# Editing a minibinder against a bacterial FeoA-like protein

The target, a bacterial ferrous iron transporter FeoA-like domain-containing protein: MQAINLTDLKHGKDAQILEISKTLPGVQEKLIAMGILPGKTISLLHSFPSYVFQIGHSRFAVDHEIASAISIKMLEI

The starting minibinder, 87 residues long: GPEEEAFILDVILEQDPDDPNILIVIFILKGGEEETLPINLKDEDFDPATARIVREPGFLTVEAKDKNGEIVPIFTLIFNVSELLLN

A model of the two together, with the target as the first chain:
Amino acid sequence: MQAINLTDLKHGKDAQILEISKTLPGVQEKLIAMGILPGKTISLLHSFPSYVFQIGHSRFAVDHEIASAISIKMLEI
Amino acid sequence: GPEEEAFILDVILEQDPDDPNILIVIFILKGGEEETLPINLKDEDFDPATARIVREPGFLTVEAKDKNGEIVPIFTLIFNVSELLLN
Repeated sequence: MQAINLTDLKHGKDAQILEISKTLPGVQEKLIAMGILPGKTISLLHSFPSYVFQIGHSRFAVDHEIASAISIKMLEI
Repeated sequence: GPEEEAFILDVILEQDPDDPNILIVIFILKGGEEETLPINLKDEDFDPATARIVREPGFLTVEAKDKNGEIVPIFTLIFNVSELLLN
């Protein structure tokens, strides 16, 4: 599922997190600590200046590099 | 690109002068540029007057009190490396 990650998500669309890549040292642990986990539904709010997304009531901002490590599946609704 | 986003030096919070329910997160970038992110707190029942920044290695979190008086994170900036020089 390397073909689609958070950088591919369109503004205002929902996706489900499939996996978090381990290619960036320490990043997976940070995302897990914040509840950014496989199975969570995310909505992209903004892509500039950073990728801002929402899970439930929480908003997160990550740079392009971290966003690329978040593998997603688009939700059609 | 990534170099511009990777060089956030600091973050400042301000209330929007025209709407006290809007909290403006201001990113201070290397080179002196600023980027802004407005967050509307009205529909989420947070108290903007309680907003504060909590800094940890690799995280910058904006917290505020919700309608129950609990301090909860409303926005978290996650950094890959030492991109921010936060004290």

At the site, the binder's strand 6 paired through backbone hydrogen bonds with target R59 and A61, while binder F59 and I78 leaned on the target helix bearing K30 and M34. Binder strands 2 and 3 covered target H46, F48, P49 and V52. All structures and binding outcomes here were predicted by a model, and none was measured in an experiment.

Each round edited the incumbent, the best design so far, and its edits were discarded unless described as kept.

## Strands 3 and 6 and the nearby loops

Once E35A, L37A and T76R were introduced in round 1, the design became a far weaker binder in prediction. The alanines trimmed side chains that had touched target F48 and P49, and H46 and V52. Arginine put a long, charged group where binder T76 had met the nonpolar target M34 and F60. Any of these could have hurt, but the variant could not be placed reliably on the target.

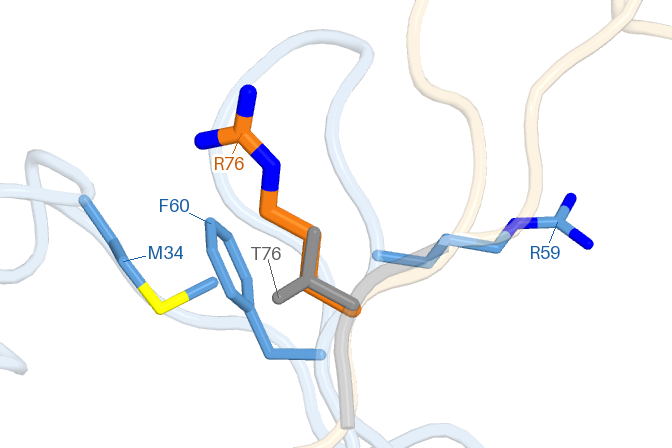
T76R beside target M34, R59 and F60, with the old side chain gray, the new one orange and target residues blue. In every panel, a dashed line is a polar contact in that particular model; a bond that most other predictions lack is treated as absent in the text.

Judged against the incumbent, round 2's E35F and I74D variant had a looser predicted hold. Binder E35 had rested on target F48 and P49, and I74 had bonded to the backbone of target R59. Aspartate suits strands poorly and may have disturbed that pairing, though no dependable complex emerged to show it.

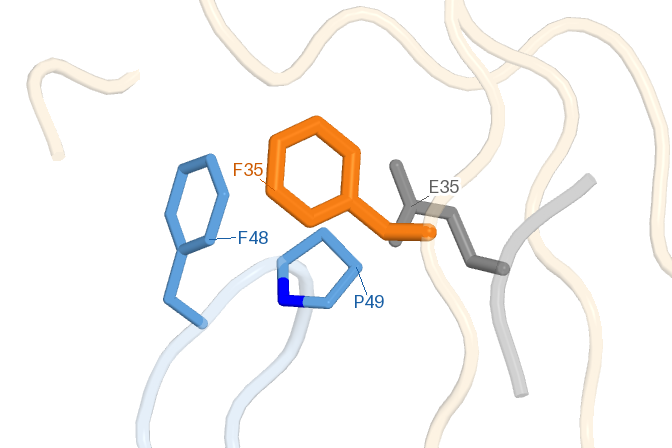
E35F beside target F48 and P49.

With E5N, F59E and T76L in round 3, the complex was expected to form less readily. Its geometry was uncertain. Binder E5 had bonded to the backbone of target H64, while F59 and T76 had both touched target M34. Replacing an aromatic ring with a charge beside that methionine was one plausible cost.

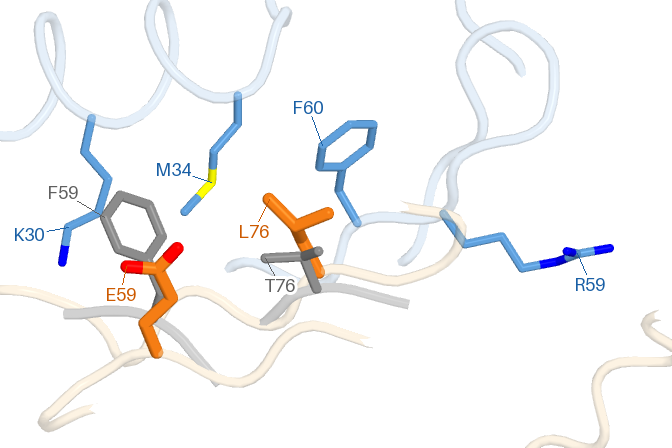
T76L and F59E near target K30, M34, R59 and F60.

Round 4 brought E44W and P73S; relative to the incumbent, predicted binding deteriorated. Tryptophan could not reproduce the salt bridge from binder E44 to target R59. Binder P73 had only grazed target S58, but may have stiffened strand 6. The model gave no trustworthy arrangement for testing either idea.

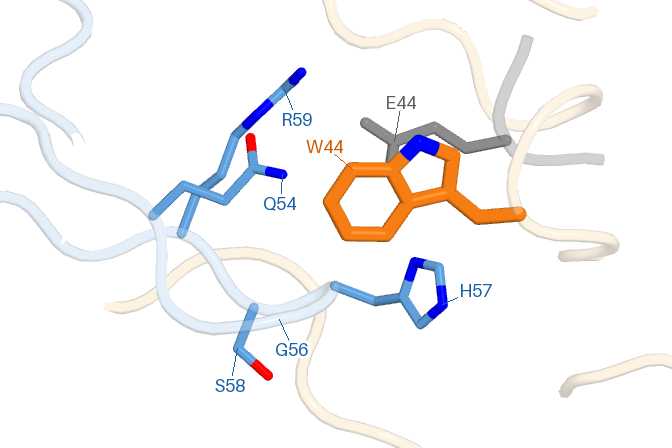
E44W near target Q54, H57 and R59.

In round 5, I8V did not appreciably alter predicted binding. The valine touched target P49, whereas the isoleucine had made no consistent contact. That gain apparently counted for little, and the starting design remained the incumbent.

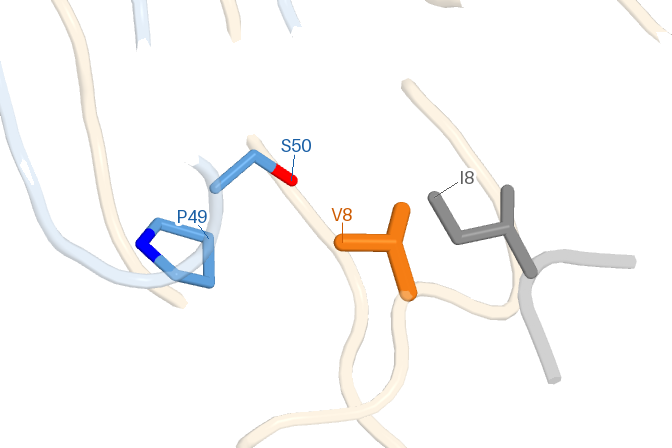
I8V beside target P49 and S50.

In round 6, the E35D and I78M variant's computed affinity decreased sharply. Binder I78 had nestled among target K30, L31, M34 and V62. Flexible methionine may have fitted there less well than branched isoleucine, or the shorter aspartate may have missed target F48 and P49. The new contacts were unresolved.

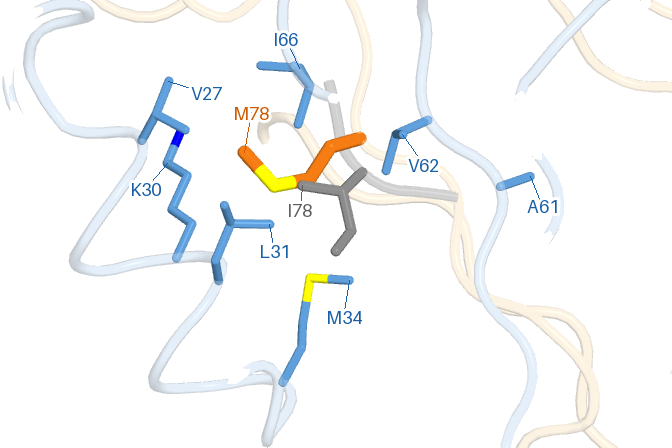
I78M among target K30, L31, M34 and V62.

Once E5L, F27T and T76D were introduced in round 7, the design became a much weaker predicted binder, with no settled position on the target. The edits removed the side chain that had bonded to target H64 and the ring that had covered target P49. They also put a carboxylate, costly to bury, at the position facing target M34 and F60.

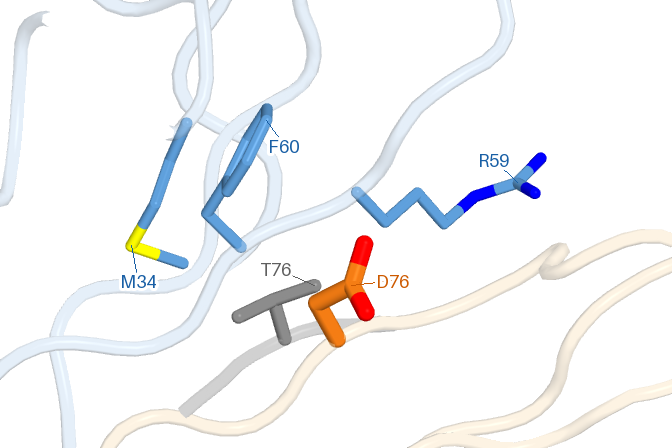
T76D beside target M34, R59 and F60.

## Around target K30

Against the incumbent, round 8's F59W variant had a looser modelled hold. The binder's phenylalanine had lain against target K30 and M34. Tryptophan is also aromatic, so its extra bulk or different shape was the likely problem, although its placement stayed uncertain.

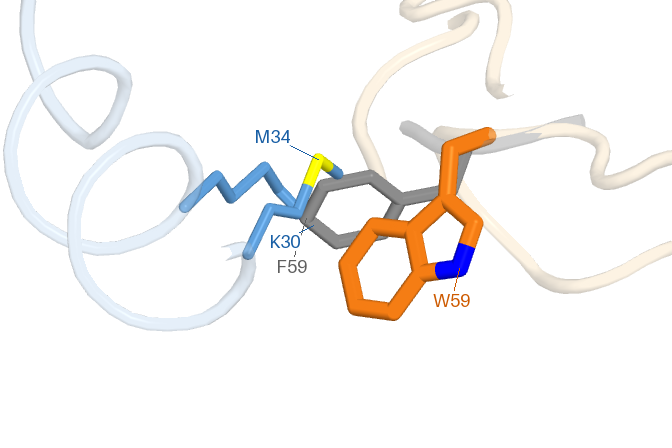
F59W beside target K30 and M34.

When the binder underwent G58I in round 9, the complex was predicted to form far less readily. The glycine had only brushed target K30, and the variant gave no reliable complex, so contacts did not explain the drop. Perhaps this loop needed glycine's small size or its unusual backbone angles.

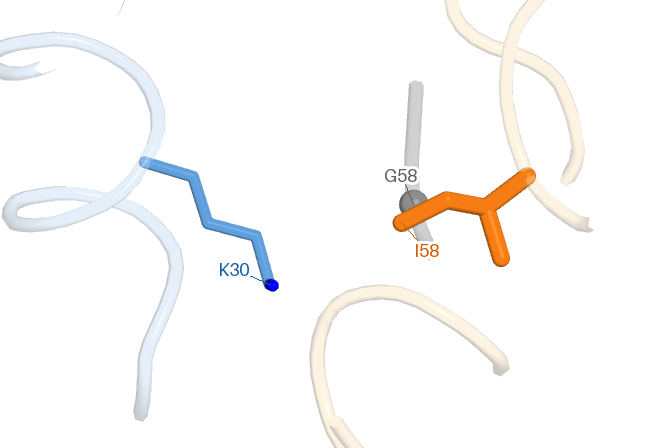
G58I near target K30.

Round 10 combined E5R, E35L and N80Y, and computed binding deteriorated. Binder N80 had sat lightly against target L24, P25, V27, K30, E65 and I66, where tyrosine may have been crowded. The other edits replaced the glutamates facing target H64, F48 and P49. With the binding mode unclear, the cause remained open.

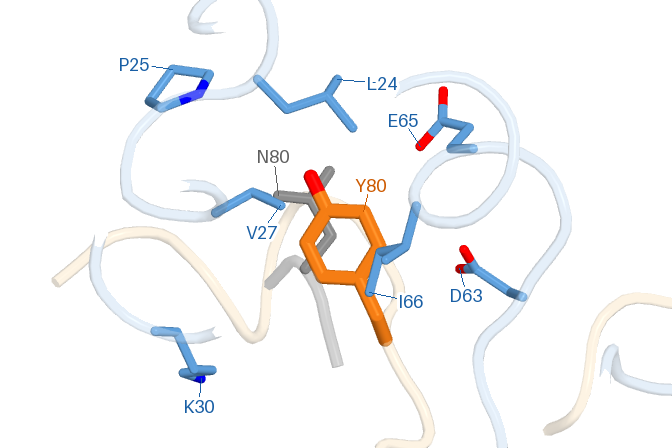
N80Y among target L24, V27, K30, E65 and I66.

## Target R59 and the patch around H46 and P49

In round 11, I39L, L41F and F79V together boosted predicted binding. Binder L39 still touched target R59, and F41 now joined it, where the old leucine had made no lasting contact. Binder V79 preserved a hydrogen bond to target K30, which used the backbone and needed no ring. New hydrogen bonds linked the binder's N40 backbone to target R59, and binder E44 to target H57.

Aromatic rings lie well against arginine's flat guanidinium group, making F41 a plausible contributor, but it was never tested alone. All three edits were kept in the new incumbent.

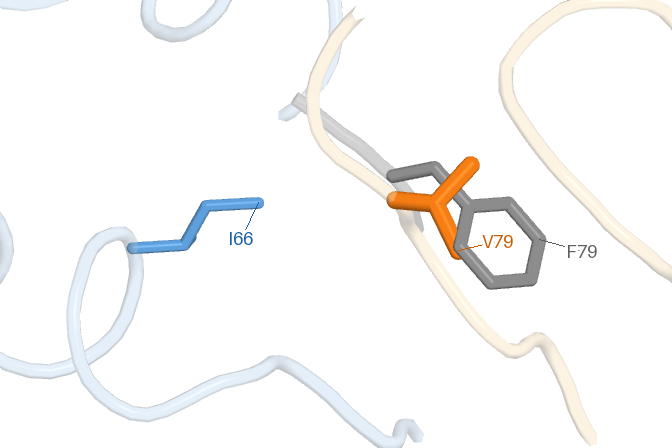
F79V near target I66.

In round 12, the E35V, N40Y and G58V variant's predicted affinity fell steeply, and no credible complex was found. Binder N40 had bonded to target R59 through its backbone, as tyrosine could in principle do. A branched residue again replaced binder G58, echoing round 9, though the edits at 35 and 40 could also have contributed.

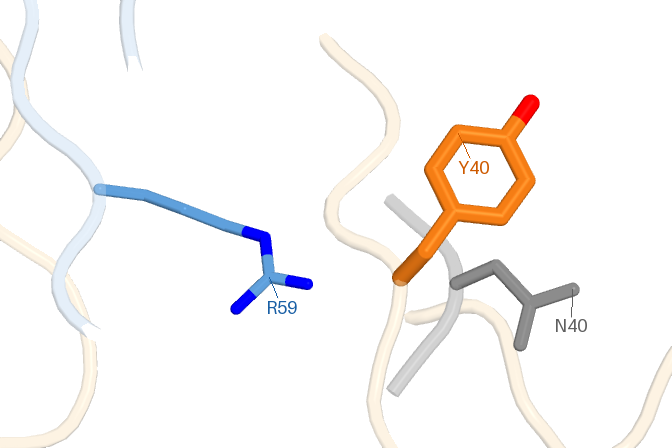
N40Y near target R59, with the variant laid onto the earlier design's pose.

Once F27N was introduced in round 13, the design became a weaker binder in the model. The ring had covered target P49, whereas asparagine merely skimmed target S50. Binder E35 gained a hydrogen bond to that serine, but binder A6 and E35 lost target F48, and binder I8 lost target P49. The ring seemed to support a wider nonpolar patch that a polar contact could not replace.

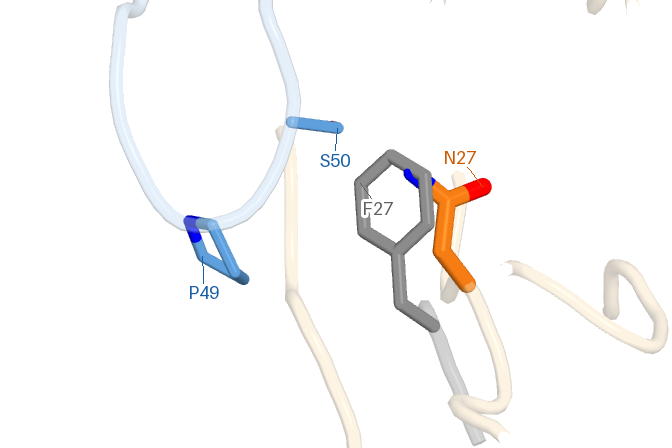
F27N beside target P49 and S50.

Judged against the incumbent, round 14's L37I variant had a far firmer predicted hold. Isoleucine touched target H46 and V52 just as leucine had, and the differences lay nearby. Binder P38 gained packing and a backbone hydrogen bond with target H46, and binder F27 reached target S50. Meanwhile, binder I8 let go of target P49, and binder L39 of target R59.

Isoleucine branches next to the backbone and favors extended strands, so it may have seated strand 3 better. L37I was kept.

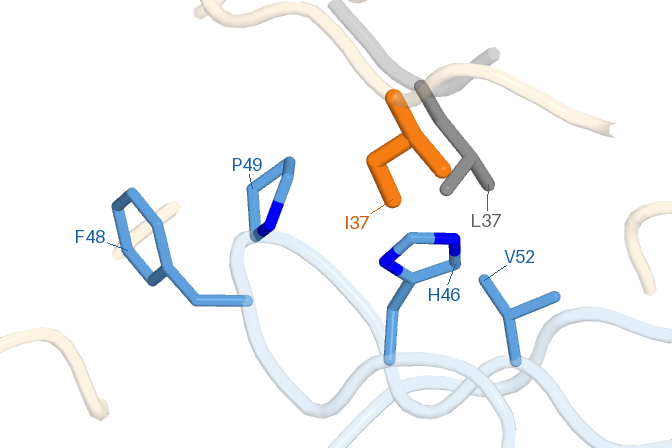
L37I among target H46, F48, P49 and V52.

## Strand 6 and its surroundings

With F27T and I78F in round 15, the complex was expected to form much less readily. Binder T27 lost touch with target P49 and S50. Binder F78 retained target L31, M34, V62 and the backbone bond to A61, but exchanged target K30 for I36. Binder V79 and N80 lost their backbone bonds to target K30, and N80 also left target V27. The larger ring may have displaced that loop, though losing F27 had already proved costly alone.

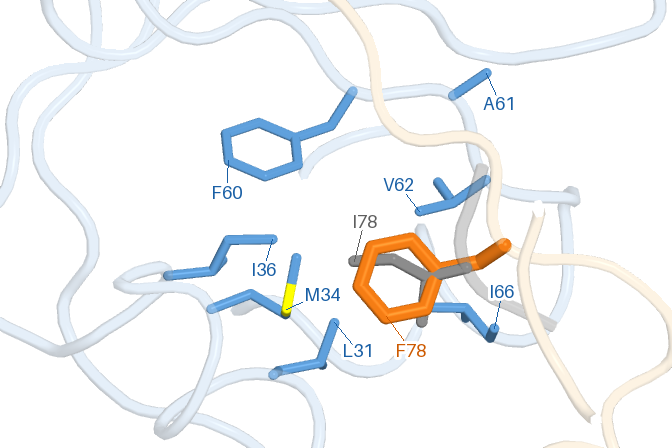
I78F among target L31, M34, I36 and V62.

Round 16 tried F75W; relative to the incumbent, predicted binding deteriorated greatly. Tryptophan lay on target R59 and A61 as phenylalanine had, and only the backbone bond from binder N80 to target K30 disappeared. These contacts did not account for so large a loss.

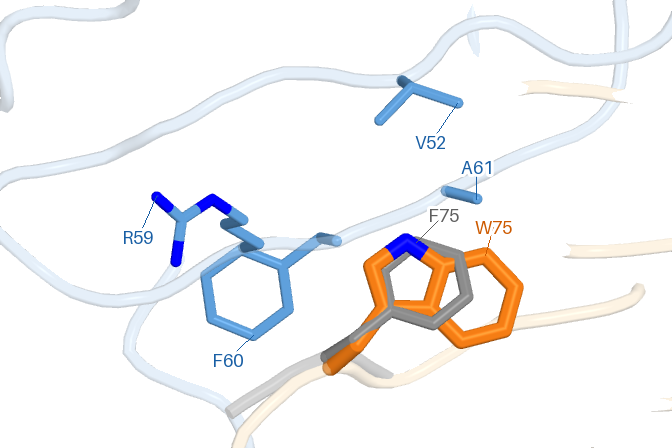
F75W among target V52, R59, F60 and A61.

In round 17, P48L and V81N boosted computed binding. Neither new residue consistently touched the target, although the old valine had grazed target K30. Binder F75 gained contact with target F60, while binder N80 lost hydrogen bonds to target K30 and E65. The contacts offered no clear explanation, and the effect may have been indirect. Both edits were kept.

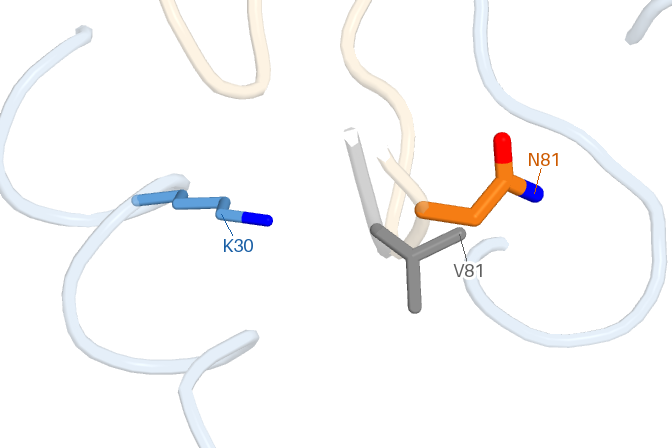
V81N near target K30.

In round 18, the E3Y, P38E and T76I variant's predicted affinity was roughly maintained, and the incumbent stayed. Binder Y3 lost target F48, and binder F27 lost target S50. Binder E38 retained the backbone bond to target H46 without proline's packing. Binder I76 reproduced threonine's contacts with target M34 and F60 and its strand pairing, suggesting that the hydroxyl was dispensable.

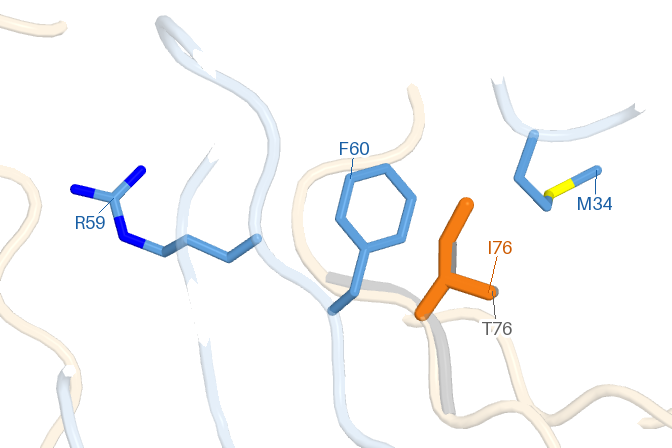
T76I beside target M34, R59 and F60.

Once I37L, F59P and F75H were introduced in round 19, the design became a far weaker predicted binder that the model could not place with confidence. I37L undid the favorable edit beside target H46. Proline removed the ring facing target K30 and M34 and probably strained strand 5, while histidine brought polarity to the position over target R59, F60 and A61. Their effects could not be separated.

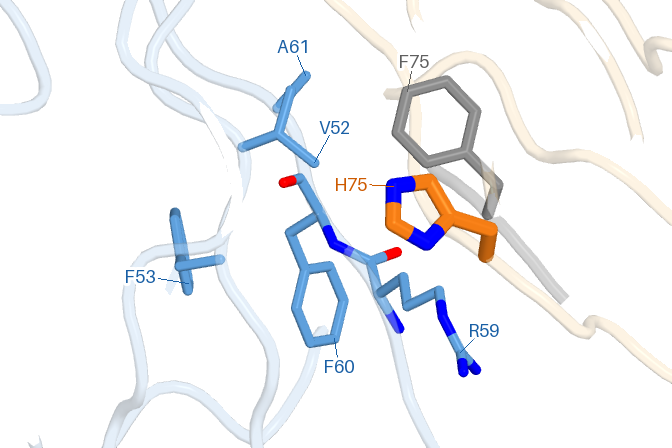
F75H near target V52, R59, F60 and A61, with the variant laid onto the earlier design's pose.

## The whole interface

The best design carried L37I, I39L, L41F, P48L, F79V and V81N, and was predicted to bind far better than the start.

Its sequence: GPEEEAFILDVILEQDPDDPNILIVIFILKGGEEETIPLNFKDEDFDLATARIVREPGFLTVEAKDKNGEIVPIFTLIVNNSELLLN

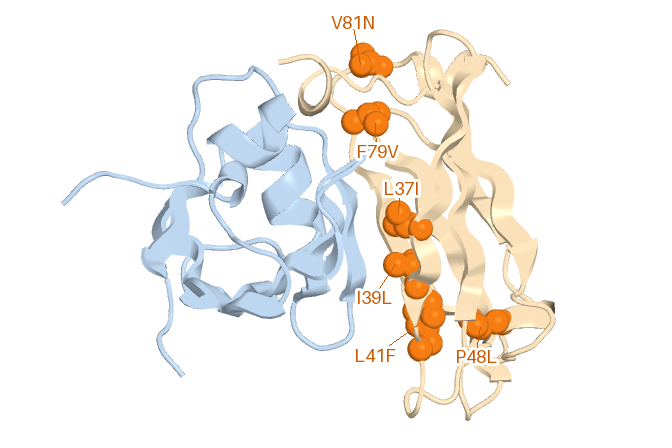
The final complex, with the target pale blue, the binder pale orange and side chains that differ from the start as orange spheres.

The predictions favored a binder strand paired with the backbone of target R59 and A61, carrying phenylalanine at 75, threonine or perhaps isoleucine at 76, and isoleucine at 78 against target L31, M34 and V62. Around that strand, they favored phenylalanine at binder 59 on target K30 and M34, glycine at binder 58, phenylalanine at binder 27 over target P49, and especially isoleucine at binder 37 beside target H46. Binder F41 and E44 gave target R59 a ring and an opposite charge, and binder E35 lay on target F48 and P49, though these positions were only edited in combinations.

The predictions argued against enlarging binder F59 or F75 to tryptophan, making F27 small and polar, or putting a branched residue in place of G58. Less directly, they disfavored a charge at binder 76 and methionine or phenylalanine at 78. Side-chain shape appeared to matter more than added bulk.